# Side chains at the interface of a minibinder and an IclR-ED domain protein

The target is an IclR-ED domain-containing protein from Gluconobacter.

Target sequence: MFQETHETVDFSTVYGKEVTFIEKIHSDQEIRVVPKSGRPMPLHAMSNGKAMLSMMSKSEIQSLLGSQPLKMTPHTKTNVKDILNEIETVKATGYAYDFEEHSEGVCCIASPIVIPGHRPYAISITVPFFRFKKNIPLFQESLNRCKNKIELF

Starting minibinder: HSRYTLKYVLLEYNKKTNTLEISPTYYDVDNPDDLISDSFVLELSSSKLKKKAIEIYFNFFKKKYGDDLVLKPEESDDPNIEKYIIKYQ

Backbone model:
Amino acid sequence: MFQETHETVDFSTVYGKEVTFIEKIHSDQEIRVVPKSGRPMPLHAMSNGKAMLSMMSKSEIQSLLGSQPLKMTPHTKTNVKDILNEIETVKATGYAYDFEEHSEGVCCIASPIVIPGHRPYAISITVPFFRFKKNIPLFQESLNRCKNKIELF
Amino acid sequence: HSRYTLKYVLLEYNKKTNTLEISPTYYDVDNPDDLISDSFVLELSSSKLKKKAIEIYFNFFKKKYGDDLVLKPEESDDPNIEKYIIKYQ
Repeated sequence: MFQETHETVDFSTVYGKEVTFIEKIHSDQEIRVVPKSGRPMPLHAMSNGKAMLSMMSKSEIQSLLGSQPLKMTPHTKTNVKDILNEIETVKATGYAYDFEEHSEGVCCIASPIVIPGHRPYAISITVPFFRFKKNIPLFQESLNRCKNKIELF
Repeated sequence: HSRYTLKYVLLEYNKKTNTLEISPTYYDVDNPDDLISDSFVLELSSSKLKKKAIEIYFNFFKKKYGDDLVLKPEESDDPNIEKYIIKYQ
């Protein structure tokens, strides 16, 4: 459990071409991001989506993205080559970021969850912009702890 | 070089739930009739945080998109909803 961050934690997977949430633990911060139904959940604009794309082949990623990835904010990456390059960085570092790509003023960090023989999963932390950058080291430590517990069963 | 920039932001505070919905609308600089709109929701622990949350996001958009943005109240048909708009004067 991510009690040490006090931020919203999501456990998610891919359904169709979008992020689907399995479990959510809401932040207890005074100002916190909460879910809104009916929003697009595109893989390329969300940190958990990018984390799950990092577990796929280039051809699988290209099939899921299509030719015109959805733009949600001025920050959303929609060039497929740029998206693929970012996914390679996620593979190398173990962390995916959403710096206001899904919602301007909201940031996210995620880690891929590898369970052999299972579909892709991700664990992620969603934060209003003003609490994100200074807390990245804490979020990385919390994600690593949670990832290790989940992947050990 | 971004092709989309800010047109306005709608802010909707719900008194019943202590939530602030933030809904930016952007336009394509090269095709201004092409709009992108969506929203996210903040939950506040008390109604006393409404002004703080609005100020945080007003200053955020102002810093990104220009000091000539203004925050104004808007008419609401729902007595539980307070509306505000961030727009260019």

All structures and binding effects described here are computed predictions, not laboratory measurements.

## The strand along target residues 30–36 and the helix facing target Glu104

We begin with the starting design as the running best and make Ser45→Gln/Lys64→Phe. Binder Ser45, in a loop, hydrogen-bonds to target Arg32 and the Glu30 backbone. Lys64, on the binder's helix, hydrogen-bonds to target His75 and forms salt bridges with Glu100 and Glu104. The predicted call: much worse. Gln45 keeps the backbone bond and reaches target Asp28 but releases Arg32, while Phe64 finds no lasting partner. Removing a positive charge from an acidic patch is probably costly.

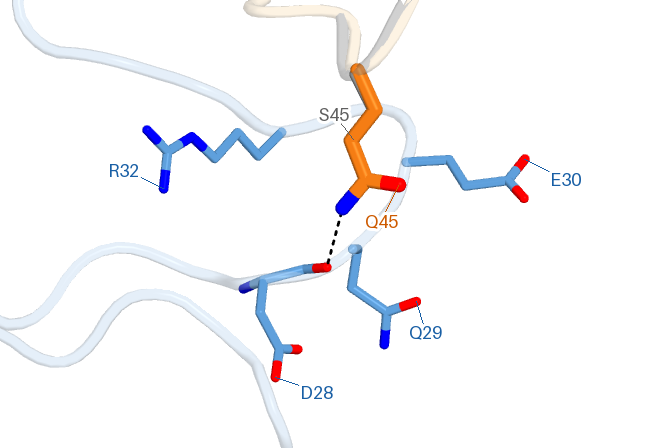
Ser45→Gln beside target Asp28, Gln29, Glu30 and Arg32, with the old side chain gray, the new one orange and target residues blue. Each close-up shows one of several predicted models, with close polar atoms joined by dashes; the text goes by what most predictions agree on, which may be fewer bonds.

In Val41→Ala/Phe61→Arg/Tyr65→Met, the original strand residue Val41 pairs with the backbone of target Val34 and rests against Val34 and Lys36. Binder Phe61 and Tyr65 touch target Glu104, the tyrosine also hydrogen-bonding to it. With these substitutions in place, the binder is predicted to fall far behind the running best. Ala41 no longer reaches Lys36 and Met65 disengages, losses that may outweigh Arg61's new salt bridge to Glu104.

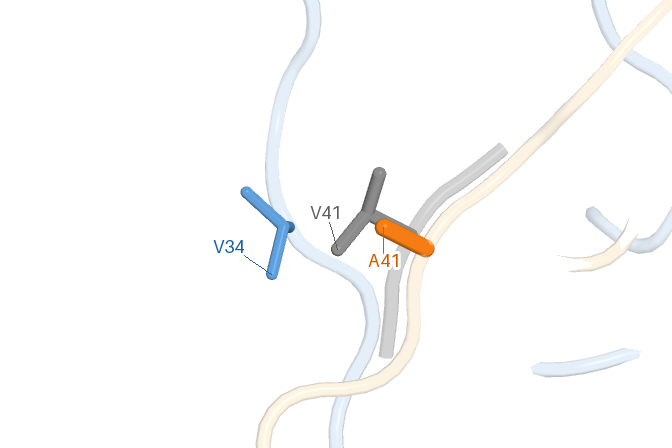
Val41→Ala beside target Val34, with the old binder laid onto the new pose.

Leu42→Asn/Phe61→Tyr/Lys64→Tyr replaces a strand leucine lying against target Ile31 and Val33, along with helix residues that meet target Glu104. This variant gives a large loss in predicted affinity. The binder cannot be placed reliably, so its contacts are unknown. A polar amide plausibly suits that hydrophobic surface poorly, and the lysine's charge is gone again.

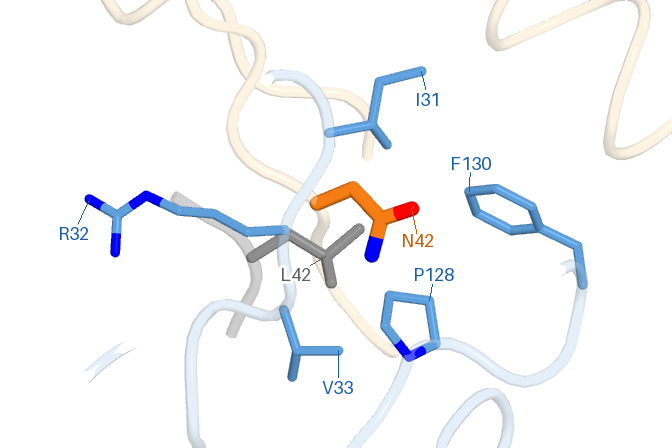
Leu42→Asn with target Ile31, Arg32, Val33, Pro128 and Phe130.

## The loop and strand near target Lys36 and Arg39

Ser39→Phe/Phe61→Arg changes a loop serine that hydrogen-bonds to target Lys36 and, through the backbone, Arg39, plus the ring against target Glu104. Here is what the pair does: it lowers predicted affinity. Phe39 lies against Lys36, which loses its salt bridge to binder Glu21, and Arg61 pairs with target Glu100 and Glu104. Either bulk in the loop or loss of the helix ring could be responsible.

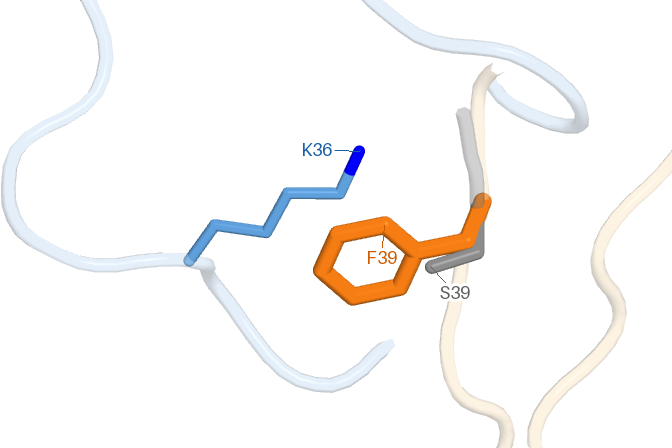
Ser39→Phe beside target Lys36, with the old binder superimposed on the new pose.

Glu21→Gln/Asp38→Thr neutralizes two binder acids. Glu21, on a strand, forms a salt bridge with target Lys36, while loop residue Asp38 pairs with target Arg39 and touches Met72. In the prediction, this seems to leave affinity about intact. Gln21 still rests against Lys36, and Thr38 hydrogen-bonds to the backbone of target His102. Perhaps these salt bridges add little, or the new contacts compensate.

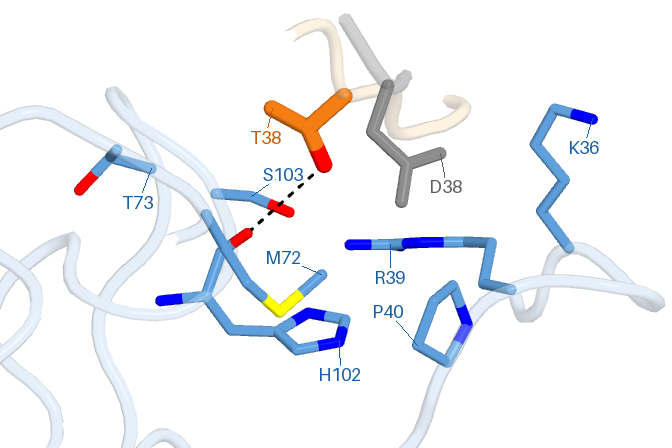
Asp38→Thr among target Lys36, Arg39, Met72, His102 and their neighbours.

His1→Gly/Asp38→Ser/Val41→Ile alters the binder's free-standing first residue, the aspartate paired with target Arg39, and the valine against target Val34 and Lys36. One would expect this variant to bind more tightly than the running best, and all three substitutions are carried forward. Gly1 remains unengaged, Ser38 hydrogen-bonds to target Arg39 and the His102 backbone, and Ile41 keeps valine's partners. Its extra carbon may improve packing, which would fit the earlier loss with alanine, but its contribution is not isolated.

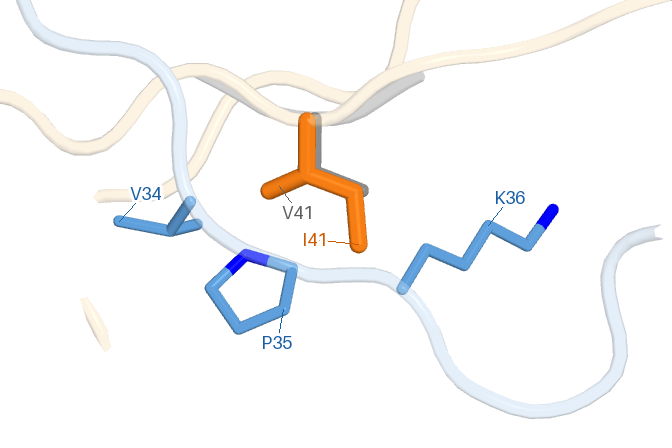
Val41→Ile against target Val34, Pro35 and Lys36.

## The helix face and the strand opposite target Arg32

Leu49→Asn/Phe60→Glu makes two helix positions polar. Binder Leu49 touches target Glu30, and Phe60 covers target Glu100, Glu104, Gly105 and Phe129. The predicted call: no real difference, so the running best stays. Asn49 hydrogen-bonds to Glu30, while Glu60 still touches Phe129 but approaches the like-charged Glu100. The new bond may offset some repulsion, and the phenyl ring appears dispensable.

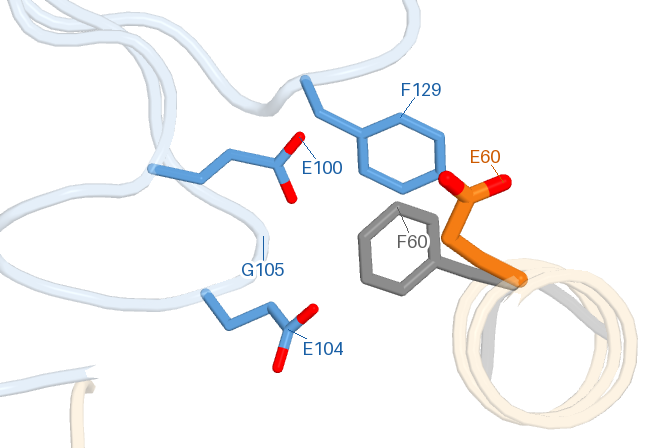
Phe60→Glu facing target Glu100, Glu104, Gly105 and Phe129.

Consider Ser37→Asn/Glu43→Pro/Tyr57→Pro. Binder Ser37 only grazes target Met72. Strand residue Glu43 holds target Arg32 by backbone pairing and a salt bridge, and touches Val34. Helix residue Tyr57 hydrogen-bonds to the backbone of target Gly105 and leans on Phe129. With these substitutions, the modelled binder greatly underperforms the running best, and no dependable placement emerges. Proline lacks a backbone amide hydrogen, so it probably disrupts both the strand pairing and the helix.

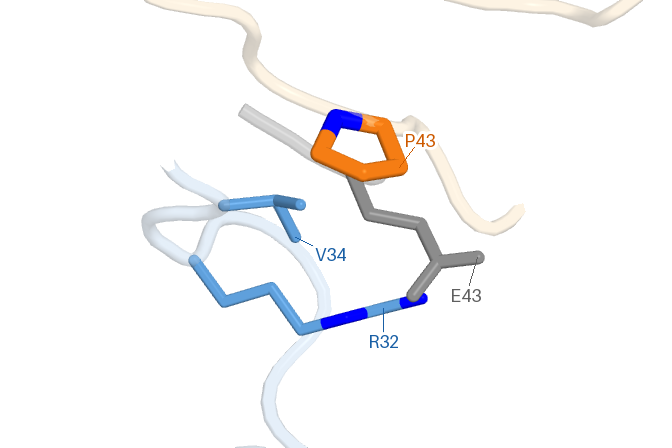
Glu43→Pro with target Arg32 and Val34.

Glu43→Trp/Phe61→Ser replaces the same partner of target Arg32, together with the ring on target Glu104. The variant shows a large predicted affinity loss. Trp43 preserves backbone pairing but cannot form the salt bridge, and Ser61 makes no stable contact. Binder Ser45 also releases Arg32, and binder Tyr57 shifts its hydrogen bond from target Gly105 to the Glu104 backbone. Strand pairing apparently cannot make up for these changes.

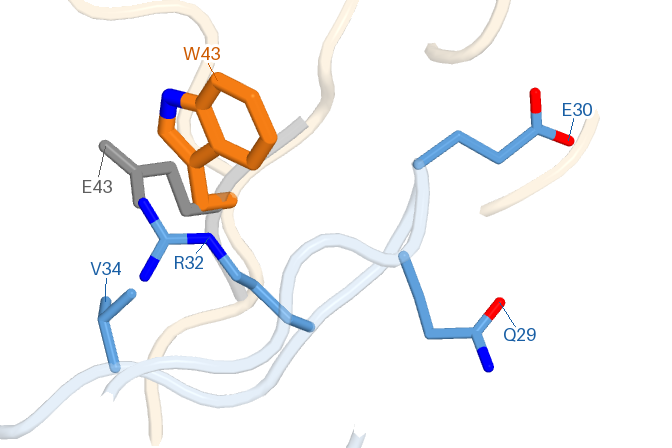
Glu43→Trp near target Gln29, Glu30, Arg32 and Val34.

Glu43→Tyr/Tyr65→Phe exchanges the acid facing target Arg32 and removes the hydroxyl facing target Glu104. This seems to diminish computed affinity sharply. Both new rings maintain packing, yet the salt bridge and the hydroxyl's hydrogen bond disappear, as does binder Ser45's bond to Arg32. These charged target residues likely need polar partners as well as surface contact.

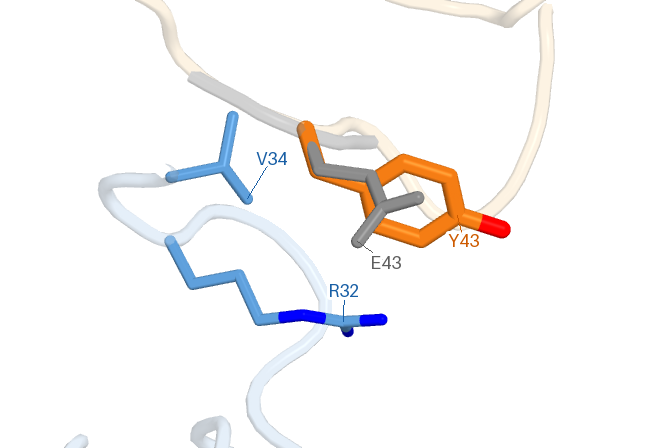
Glu43→Tyr alongside target Arg32 and Val34.

Lys52→Leu/Phe61→Tyr/Lys64→Glu lies wholly on the binder's helix. Lys52 brushes target Ile31, Phe61 meets target Glu104, and Lys64 engages target His75, Glu100 and Glu104. One would expect this variant to bind far more weakly than the running best. Leu52 has no persistent contact, Tyr61 scarcely reaches Glu104, and Glu64 puts negative charge beside that same acid. Charge reversal is a likely cause, consistent with the other variants lacking Lys64.

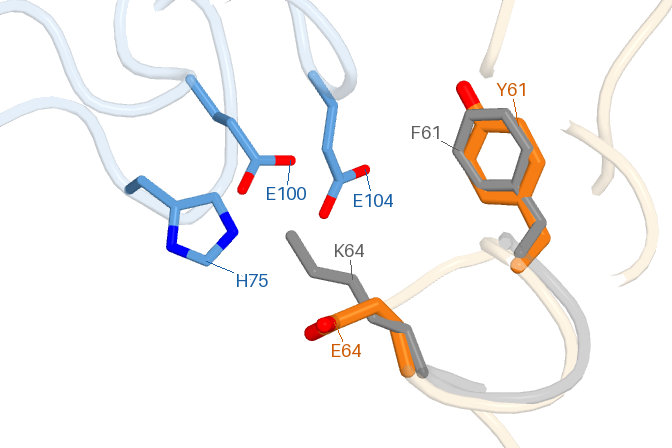
Lys64→Glu and Phe61→Tyr opposite target His75, Glu100 and Glu104.

## The flanks near target Met72 and Ile31

Ser38→Gly/Ser47→Ala removes the serine bonded to target Arg39 and His102, and a helix serine with no regular target partner. The predicted call: about the same, and neither substitution is kept. Gly38 only skims Arg39, and Ala47 stays unengaged. Side-chain hydrogen bonds at binder position 38 therefore seem to matter little.

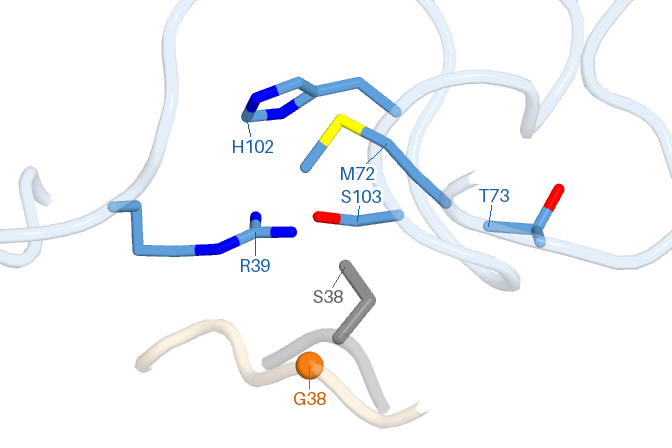
Ser38→Gly near target Arg39, Met72, Thr73, His102 and Ser103.

Leu44→Tyr/Leu49→Arg changes the strand leucine on target Ile31 and the helix leucine on target Glu30. With both in place, the binder is predicted to underperform the running best. Tyr44 still contacts Ile31, and Arg49 adds a salt bridge to Glu30, so the contacts do not explain the decline.

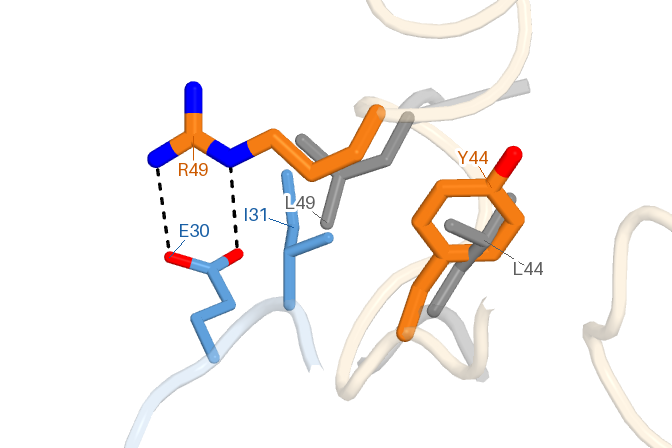
Leu44→Tyr and Leu49→Arg beside target Glu30 and Ile31.

## The surfaces around target Met72, Arg39 and Phe129

In Ile36→Trp/Tyr57→Gln, the original strand isoleucine sits against target Lys71, Met72 and Thr73, and the tyrosine spans target Gly105 and Phe129. The variant brings a large loss of predicted affinity. Trp36 retains Lys71 and Met72, whereas Gln57 loses Gly105 and hardly meets Phe129. Glutamine probably cannot reproduce tyrosine's reach and flat surface, though tryptophan's bulk may also contribute.

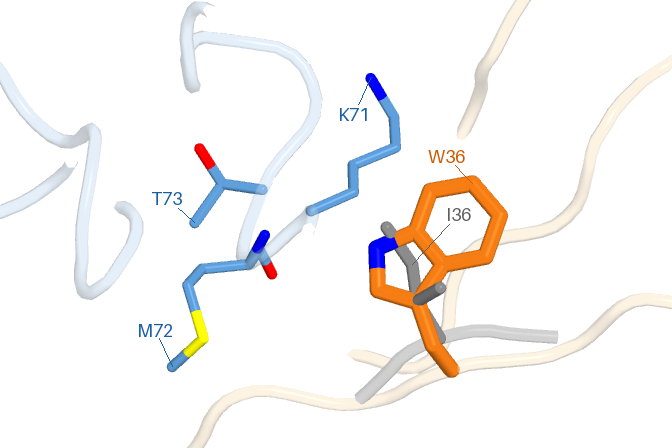
Ile36→Trp against target Lys71, Met72 and Thr73.

Ser39→Pro/Phe60→His replaces the loop serine bonded to target Lys36, Arg39 and Ser103, and the ring over target Glu100, Glu104, Gly105 and Phe129. Here is what the pair does: it raises predicted affinity, and the variant becomes the running best. Pro39 nestles against Lys36 and Arg39, keeping the backbone bond to Arg39. His60 retains Phe129 and hydrogen-bonds to Glu100. Proline may steady the loop, and histidine may suit a site that is both aromatic and acidic, but their effects cannot be separated.

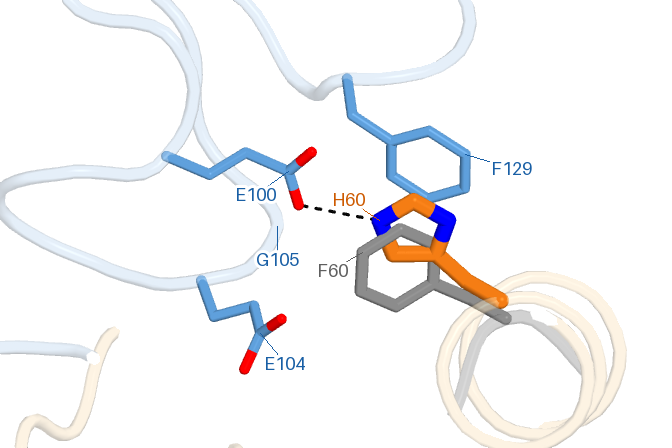
Phe60→His facing target Glu100, Glu104, Gly105 and Phe129.

## The whole interface

The overall best design carries His1→Gly/Asp38→Ser/Ser39→Pro/Val41→Ile/Phe60→His and is predicted to bind far better than the start.

Its sequence: GSRYTLKYVLLEYNKKTNTLEISPTYYDVDNPDDLISSPFILELSSSKLKKKAIEIYFNHFKKKYGDDLVLKPEESDDPNIEKYIIKYQ

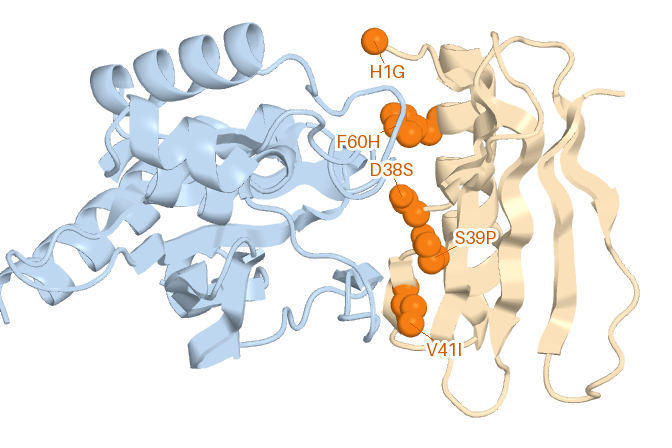
The final complex, with the target pale blue, the binder pale orange and side chains that differ from the start as orange spheres.

Because every variant combines substitutions, preferences at single positions are inferences. The predictions favor a binder strand paired with the backbone of target Arg32 and Val34. It carries a branched hydrophobic residue at 41, leucines at 42 and 44 against target Ile31, and glutamate at 43 to complement Arg32.

On the binder's helix, they favor Tyr57 against target Gly105 and Phe129, and the ring of Phe61, the charge of Lys64 and the hydroxyl of Tyr65 around target Glu104. Binder position 60 accepts polar residues, with histidine favored in combination with loop Pro39, while position 38 tolerates several small residues.

The predictions argue against proline in the paired strand or the middle of the helix, aromatic residues at 43, and loss of the positive charge at 64. They also disfavor trading the hydrophobic ring at 61 for arginine, even when new salt bridges form.